The target was an HTH arsR-type domain-containing protein, or possibly one domain of it, with this sequence: MNAMDVALICKALGDANRLEIVQMLSDGEKCGCKLLERFEITQPTLSHHMKILVGCGLVNDRKEGKWHHYSLNCETLMNYKHFIESLTCLGCGDGDCCK

The starting binder was a nanobody (VHH), numbered here sequentially along its chain: QVQLVESGGGLVQAGGSLRLSCAASGRTFDIAAMGWFRQAPGKEREIVGAIISVDSKTYYADSVRGRVTISRDYAQNTVYLQMNSLKPEDTAVYYCAAIDLERGISGWEEEEFAYWGQGTQVTVSS

In silico complex, binder last:
Amino acid sequence: MNAMDVALICKALGDANRLEIVQMLSDGEKCGCKLLERFEITQPTLSHHMKILVGCGLVNDRKEGKWHHYSLNCETLMNYKHFIESLTCLGCGDGDCCK
Amino acid sequence: QVQLVESGGGLVQAGGSLRLSCAASGRTFDIAAMGWFRQAPGKEREIVGAIISVDSKTYYADSVRGRVTISRDYAQNTVYLQMNSLKPEDTAVYYCAAIDLERGISGWEEEEFAYWGQGTQVTVSS
Repeated sequence: MNAMDVALICKALGDANRLEIVQMLSDGEKCGCKLLERFEITQPTLSHHMKILVGCGLVNDRKEGKWHHYSLNCETLMNYKHFIESLTCLGCGDGDCCK
Repeated sequence: QVQLVESGGGLVQAGGSLRLSCAASGRTFDIAAMGWFRQAPGKEREIVGAIISVDSKTYYADSVRGRVTISRDYAQNTVYLQMNSLKPEDTAVYYCAAIDLERGISGWEEEEFAYWGQGTQVTVSS
């Protein structure tokens, strides 16, 4: 997973509702109706958020007739977390680093 | 402003193979997916398949499943369509298209694709 992929995911997670949706999916697959019960948002607004989460690769959309069942893409999430963990602060120390 | 340029089209005999390429340039960092559409004379444009940028998951239309493969080269921002066992009914103009993250991915409908190439002709003779 490269920085361009990670940037796409960061853009998708740059919304409080989408962050909460990802948290809700952490314990298993859920239908859109279940997600909608948790939020004070309209169905079109939820659909928009889910399209973005699917588009960045964090969420899988399993269609069953007109039903949408959403789950986390665990491999994508793990790779994203690994990239973020590799970002370390080694400090500049005392001296002329970026002061 | 993404520009998409297709190449690799041409004339091929039935049963043959062809590989199309689509190079993306410009502001490509917001592309969520790239895909291929085709339009035969007198017919509506239809999806062939697509690939998601981050997880490389692919989608294929039923009409071509098993005969095509979509792959990508991250370093070149290029997507390929490998077509095998070509039939005269595969004759069409093939278009590369891309989905912007702000649109998101839902059902692979033509309206989800924000950017389009000019198309490349594929002709399958028998």

Nothing was measured, and all structures and outcomes below are computed predictions.

The first variant put tyrosine in place of both Phe29 and Ile31 in the binder's CDR1, and valine in place of Glu102 in CDR3. The original residues made only glancing contacts: Phe29 with target Met4, Leu8 and Lys11, Ile31 with Leu8, and Glu102 with His48 and Ile52. The result was a large predicted loss, and the starting design remained the parent, the best design so far. The variant could not be placed reliably on the target, so no contacts explained the loss.

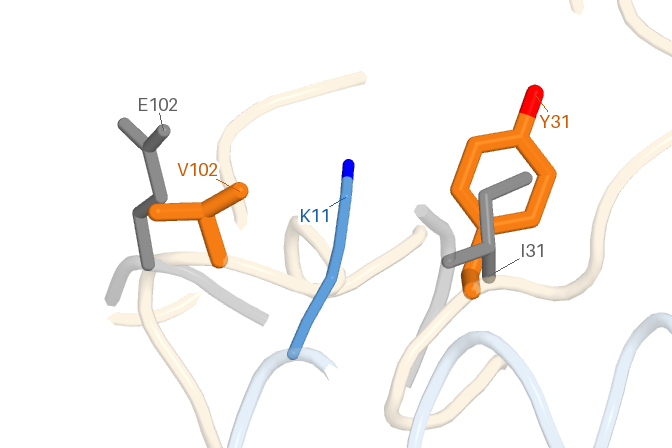
Valine in place of Glu102 and tyrosine in place of Ile31, overlaid on the parent's pose near target Lys11, with old side chains gray, new ones orange and target residues blue. Here and below, any dashes link polar atoms that lie close in one sampled model; only those that persist from model to model count as bonds in the text.

Aspartate in place of Ala32 altered a CDR1 residue that rested against target Gly55. This alone caused a large predicted loss, again without a dependable binding pose. A carboxylate was probably costly to bury against a helix surface that offered no compensating charge.

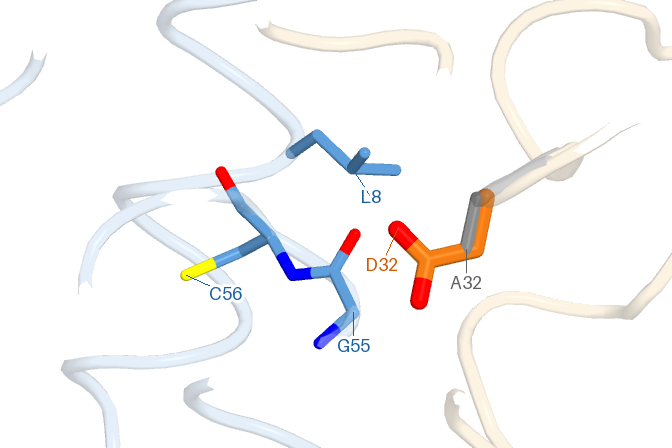
Aspartate in place of Ala32, overlaid on the parent's pose beside target Leu8, Gly55 and Cys56.

Next came isoleucine in place of Met34, which had no persistent target contact, and glutamine in place of Ile52, a CDR2 residue that grazed target Gly55. The pair gave a predicted gain and was carried forward. Gln52 hydrogen-bonded to the backbone of target Val54, and binder Asp55 acquired a hydrogen bond to target Thr76, while Ile34 stayed out of the interface. An amide suits the exposed backbone at a helix end, making glutamine the likelier contributor, although it was not tested alone.

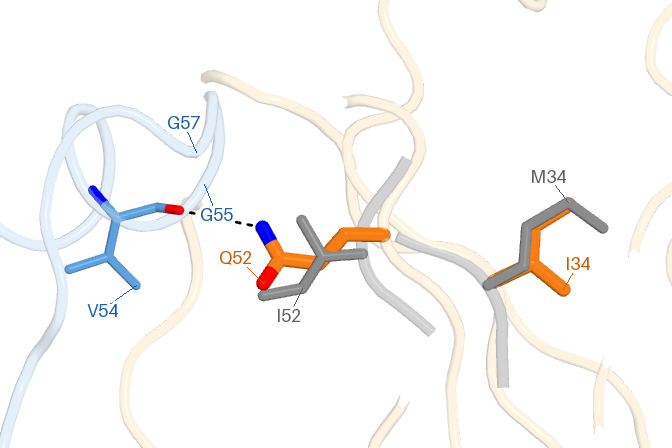
Glutamine in place of Ile52 and isoleucine in place of Met34, with target Val54, Gly55 and Gly57.

The following variant carried serine in place of Phe29, isoleucine in place of Ala32 and threonine in place of Asp55. The old residues had, respectively, brushed target Met4 and Leu8, rested on Gly55 and hydrogen-bonded to Thr76. A predicted gain made this the new parent. Ile32 reached target Leu8 as well as Gly55, Thr55 lay against Gly57, and Ser29 remained peripheral. Binder Gln52 added a hydrogen bond to the Gly55 backbone. Fuller nonpolar packing at position 32 may have helped offset the contacts that binder Val54 lost with target Ile9, and Leu101 with Gly55 and Cys56.

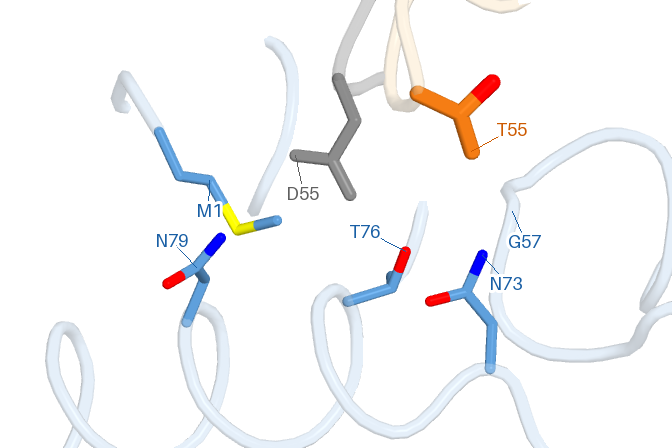
Threonine in place of Asp55, with target Gly57, Asn73 and Thr76.

Glutamate in place of Asp30 was combined with tyrosine in place of Ile31 and leucine in place of Ser106. Asp30 had formed a salt bridge with target Lys11, Ile31 had skimmed Leu8, and Ser106 in CDR3 had leaned on Lys51. The predicted loss was large. Glu30 kept the charge but not the salt bridge, and the other new residues found no additional partners. Binder Val54 and Leu101 also lost their packing with target Leu8, and Ile105 with target Val54, suggesting that the larger side chains together unsettled the fit.

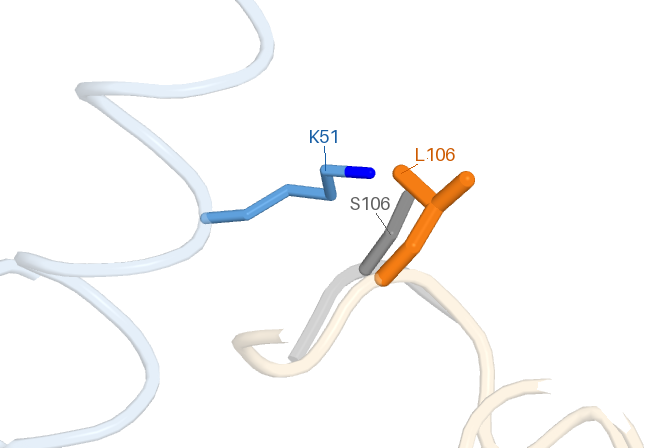
Leucine in place of Ser106, beside target Lys51.

Another variant had tryptophan in place of Gln52, which bonded to the backbone of target Val54 and Gly55, and glutamine in place of Arg103, which lay at the edge of Lys51. It was set aside after a predicted loss. Trp52 kept only the bond to Val54, Gln103 stayed marginal, and binder Ile105 slipped off target Val54. The rigid indole probably matched the helix end less well than a flexible amide.

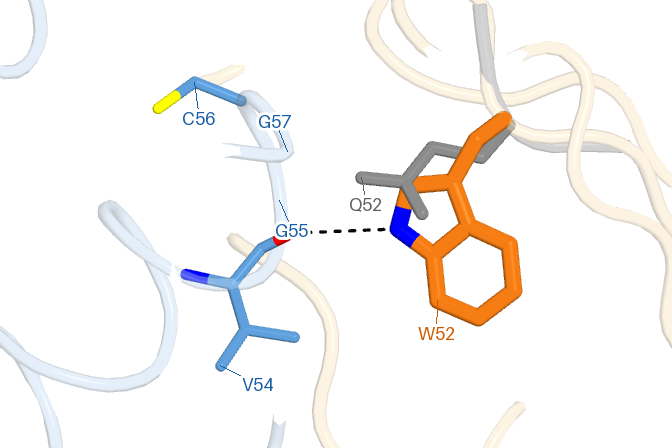
Tryptophan in place of Gln52, with target Val54, Gly55, Cys56 and Gly57.

In CDR3, leucine in place of Ile105, glycine in place of Ser106 and aspartate in place of Gly107 were introduced together. Ile105 had shared a main-chain hydrogen bond with target Lys51 and covered Val54 and Gly55, Ser106 had rested on Lys51, and Gly107 had just reached Lys63. All were retained following a predicted gain. Leu105 preserved the main-chain bond and the Val54 contact, Gly106 touched the target only lightly, and Asp107 lay against Lys63 in a salt bridge. Either that charge pairing or a change in loop shape could have contributed.

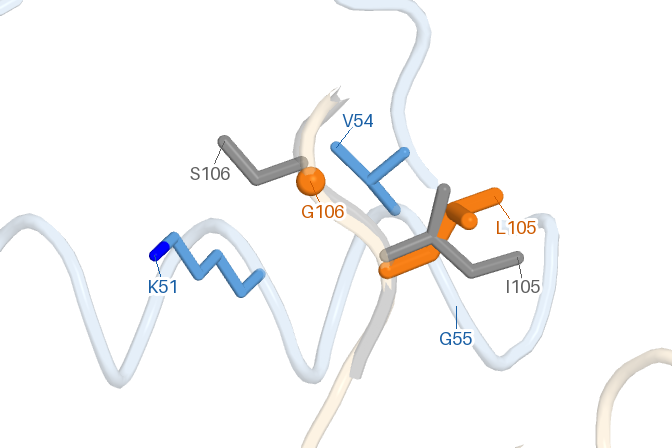
Leucine in place of Ile105 and glycine in place of Ser106, with target Lys51, Val54 and Gly55.

Arginine in place of Ser53 lengthened a CDR2 side chain that had made slight contact with target Asp5. This single replacement yielded a predicted gain and entered the parent. Arg53 formed a salt bridge with Asp5, hydrogen-bonded to the Met4 backbone and packed against Leu8. Binder Leu101 gained contact with target Ala12, while binder Val54 gave up Leu8. Arginine appeared to suit this helix because its charged tip met the acid while its aliphatic stem could cover the leucine.

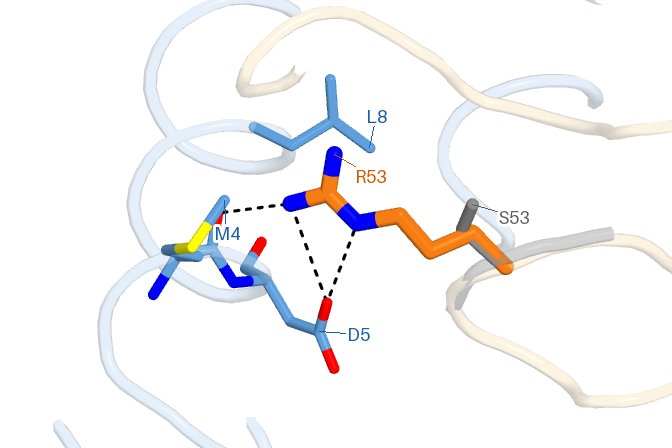
Arginine in place of Ser53, with target Met4, Asp5 and Leu8.

CDR2 then received methionine in place of Gln52, serine in place of Arg53 and asparagine in place of Thr55. These positions had engaged the backbone of target Val54 and Gly55, the helix bearing Asp5, and Gly57, respectively. A predicted loss followed. Met52 touched Gly55 without hydrogen bonding, Ser53 and Asn55 made only faint contacts, and binder Lys57 lost its hydrogen bond to target Asn60. Binder Val54 regained Leu8, but this apparently did not make up for the missing polar interactions.

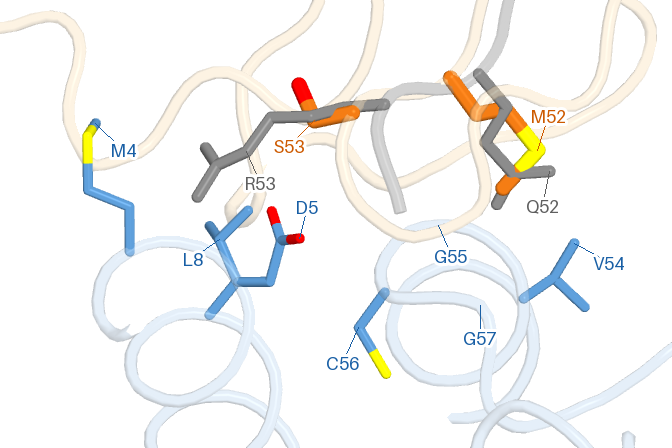
Methionine in place of Gln52 and serine in place of Arg53, with target Met4, Asp5, Leu8 and Val54 through Gly57.

Phenylalanine in place of Gln52, the partner of the target backbone at Val54 and Gly55, was paired with glutamate in place of Asp107, the partner of Lys63. The variant suffered a large predicted loss. Glu107 maintained the salt bridge, whereas Phe52 only grazed the helix end, and binder Leu105 lost contact with target Val54. This pointed toward the phenyl ring, which cannot donate a hydrogen bond, without isolating it.

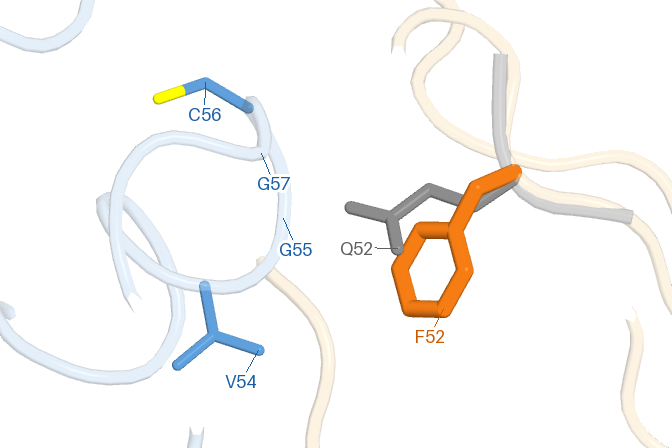
Phenylalanine in place of Gln52, with target Val54, Gly55, Cys56 and Gly57.

A further CDR3 variant contained lysine in place of Gly104, tryptophan in place of Leu105 and proline in place of Asp107. Gly104 had lightly touched target Lys51 and Ile52, Leu105 had held the Lys51 backbone and Val54, and Asp107 had paired with Lys63. Here too the predicted loss was large. Lys104 pressed against Lys51, bringing like charges together, while Trp105 and Pro107 had no lasting target contacts. The loop had probably been displaced, and a new salt bridge from binder Arg72 to target Asp5 did not compensate.

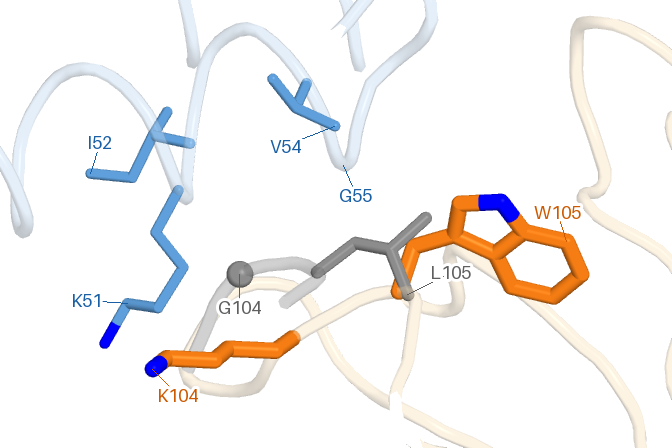
Tryptophan in place of Leu105 and lysine in place of Gly104, with target Lys51, Ile52, Val54 and Gly55.

Methionine in place of Ile32 changed the residue lying between target Leu8 and Gly55. The prediction was essentially unchanged, and the parent kept isoleucine. Met32 reached additionally to target Ile52 and Cys56, and binder Ser29 hydrogen-bonded to Lys11, but binder Leu101 lost target Ala12 and Ile52. The longer side chain seemed to redistribute the nonpolar packing without improving it.

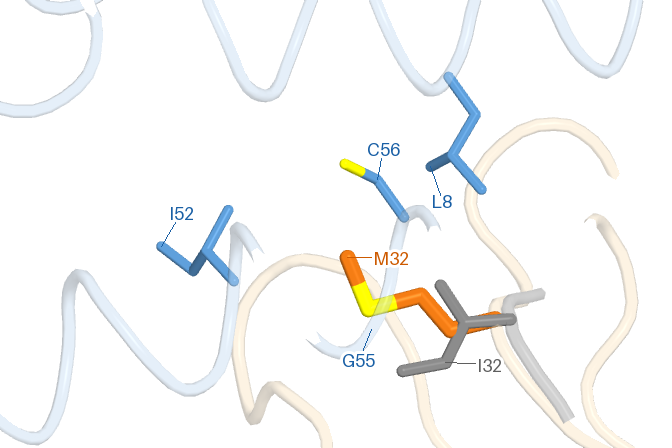
Methionine in place of Ile32, with target Leu8, Ile52, Gly55 and Cys56.

Serine in place of Lys57 shortened a CDR2 residue that hydrogen-bonded to target Asn60. Neither gain nor loss was predicted, so lysine stayed. Ser57 made no sustained contact, implying that the original bond added little, perhaps because water could satisfy the same groups.

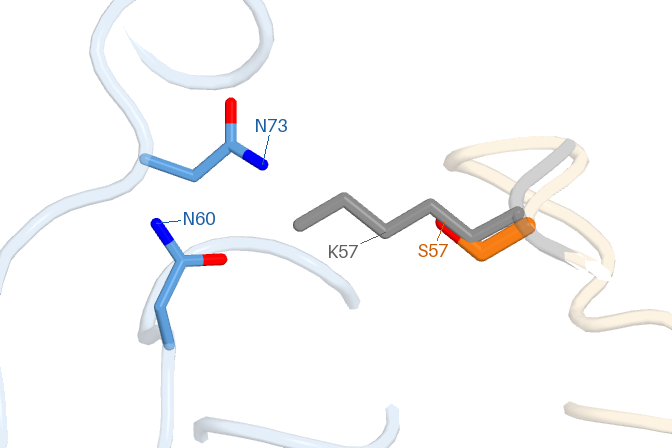
Serine in place of Lys57, with target Asn60 and Asn73.

Leucine in place of Ile31, serine in place of Thr55 and methionine in place of Gly104 were tested together. Ile31 had brushed target Leu8, Thr55 had rested on Gly57, and Gly104 had skirted Lys51 and Ile52. The combination produced a large predicted loss. Leu31 remained marginal, Ser55 lost the close fit to Gly57, and Met104 lay against Lys51. Binder Gln52, though unaltered, lost its hydrogen bonds to the target backbone, suggesting that added bulk in CDR3 or weaker support in CDR2 had shifted the interface.

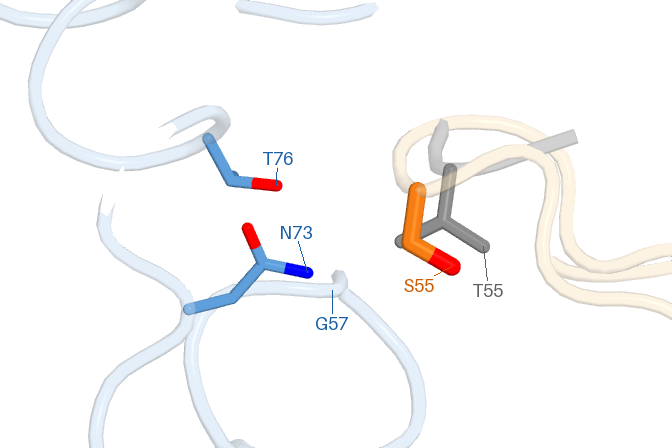
Serine in place of Thr55, with target Gly57, Asn73 and Thr76.

The next variant had isoleucine in place of Arg53, glycine in place of Ser56 and serine in place of Gly106. In the parent, Arg53 engaged target Met4, Asp5 and Leu8, Ser56 had no regular partner, and Gly106 hydrogen-bonded through its backbone to Lys63. The outcome was a predicted loss. Ile53 merely grazed Asp5 and Gly56 stayed clear of the target, while Ser106 kept the Lys63 bond and added contact with Lys51. Removal of the arginine was the most plausible cause.

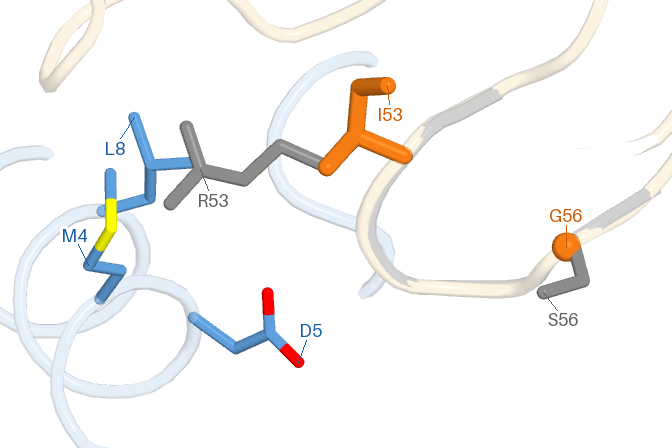
Isoleucine in place of Arg53 and glycine in place of Ser56, with target Met4, Asp5 and Leu8.

Serine in place of Gly106, whose backbone bonded to target Lys63, was also tried with asparagine in place of Arg103, at the fringe of Lys51. This left the prediction about level, and the parent stood. Ser106 again kept the bond and touched Lys51, and Asn103 remained peripheral. Binder Leu101 lost target Ala12, as in several losing variants, so that contact was unlikely to explain those losses by itself.

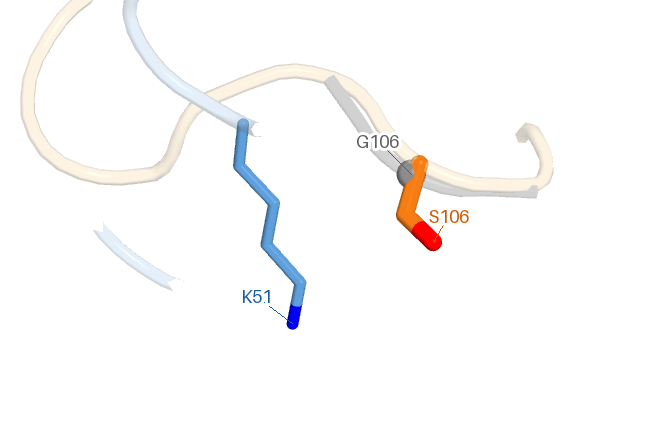
Serine in place of Gly106, beside target Lys51.

Tyrosine in place of Asp107 exchanged the salt-bridge partner of target Lys63 for an aromatic residue. No appreciable change was predicted, and aspartate was retained. Tyr107 packed against target Lys63 and His68 and hydrogen-bonded to Asp61. These interactions apparently substituted for the salt bridge, so a negative charge was not essential here.

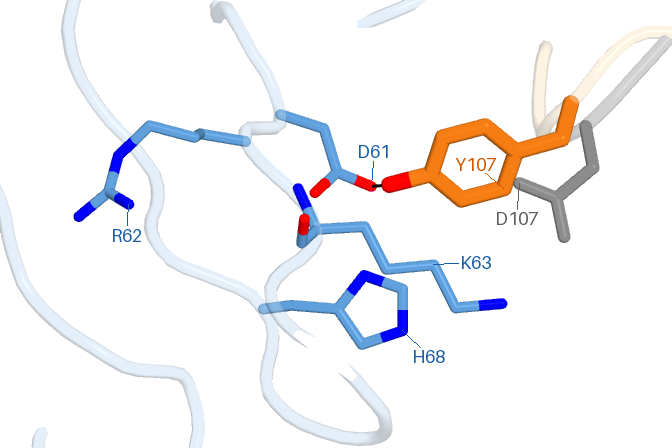
Tyrosine in place of Asp107, with target Asp61, Arg62, Lys63 and His68.

Tyrosine in place of Gly104 added a ring where the loop passed close to target Lys51 and Ile52. On its own, it brought a large predicted loss. Tyr104 occupied the surface of target Val54 and Gly55, while binder Leu105 packed against Lys51 but lost its main-chain bond to it. Binder Leu101 withdrew from target Lys11 and Ala12, and the Arg72 salt bridge to target Asp5 reappeared. As with the lysine and methionine variants, the loop probably needed glycine's small size or backbone freedom.

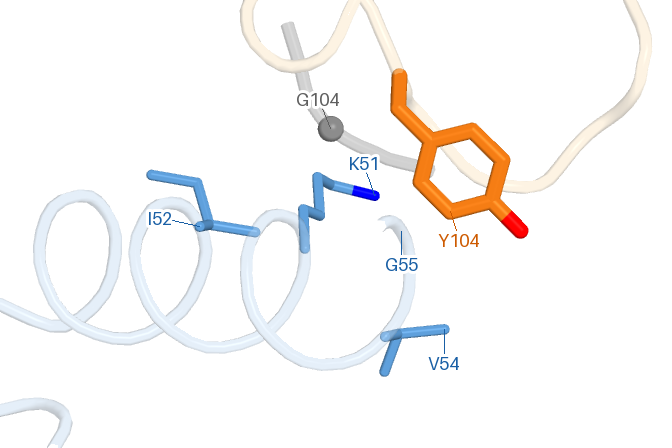
Tyrosine in place of Gly104, with target Lys51, Ile52, Val54 and Gly55.

Glutamine in place of Ile32 put a polar group at the position contacting target Leu8 and Gly55. It registered a predicted loss. Gln32 kept the Gly55 contact but not the one with Leu8. Together with the aspartate and methionine results, this suggested a preference for nonpolar side chains at this site.

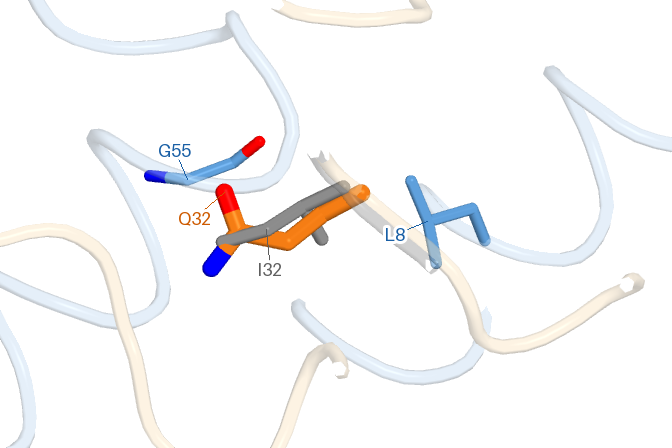
Glutamine in place of Ile32, with target Leu8 and Gly55.

The best design overall was therefore the parent established by arginine in place of Ser53. It also carried Ser29, Ile32, Ile34, Gln52, Thr55, Leu105, Gly106 and Asp107, and showed a large predicted gain over the start, with a confidently modelled interface.

Its sequence was: QVQLVESGGGLVQAGGSLRLSCAASGRTSDIIAIGWFRQAPGKEREIVGAIQRVTSKTYYADSVRGRVTISRDYAQNTVYLQMNSLKPEDTAVYYCAAIDLERGLGDWEEEEFAYWGQGTQVTVSS

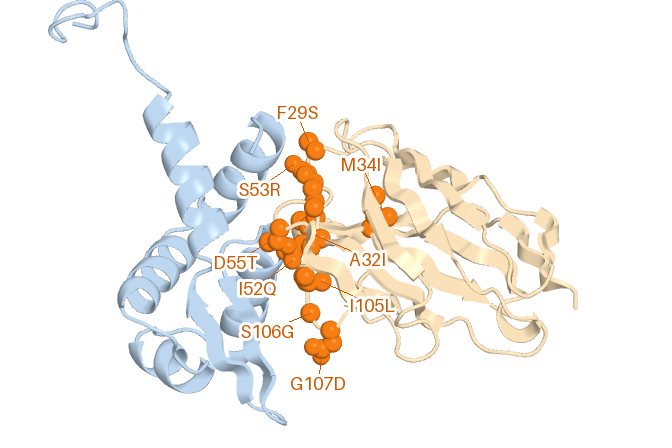
The final complex, with the target pale blue, the binder pale orange and side chains that differ from the start as orange spheres.

The predictions favored a binder that covered the target's helical surface around Leu8, Ile52 and Gly55 with nonpolar side chains and met the surrounding polar groups. At binder position 32 this meant isoleucine or methionine, alongside Leu101 and Val54, which were never varied. Arginine at 53, facing target Asp5, had the clearest individual support. Glutamine at 52 suited the backbone of target Val54 and Gly55, while Asp30 paired with Lys11 and Thr55 rested on Gly57, although these were changed only in combinations. In CDR3, the favored arrangement was glycine at 104, leucine at 105 with its main-chain bond to target Lys51, glycine or serine at 106, and aspartate or tyrosine at 107 against Lys63. The bond from binder Lys57 appeared dispensable. The predictions disfavored polar or acidic residues at 32, bulky side chains at 104, and variants that gave up Gln52 or Arg53.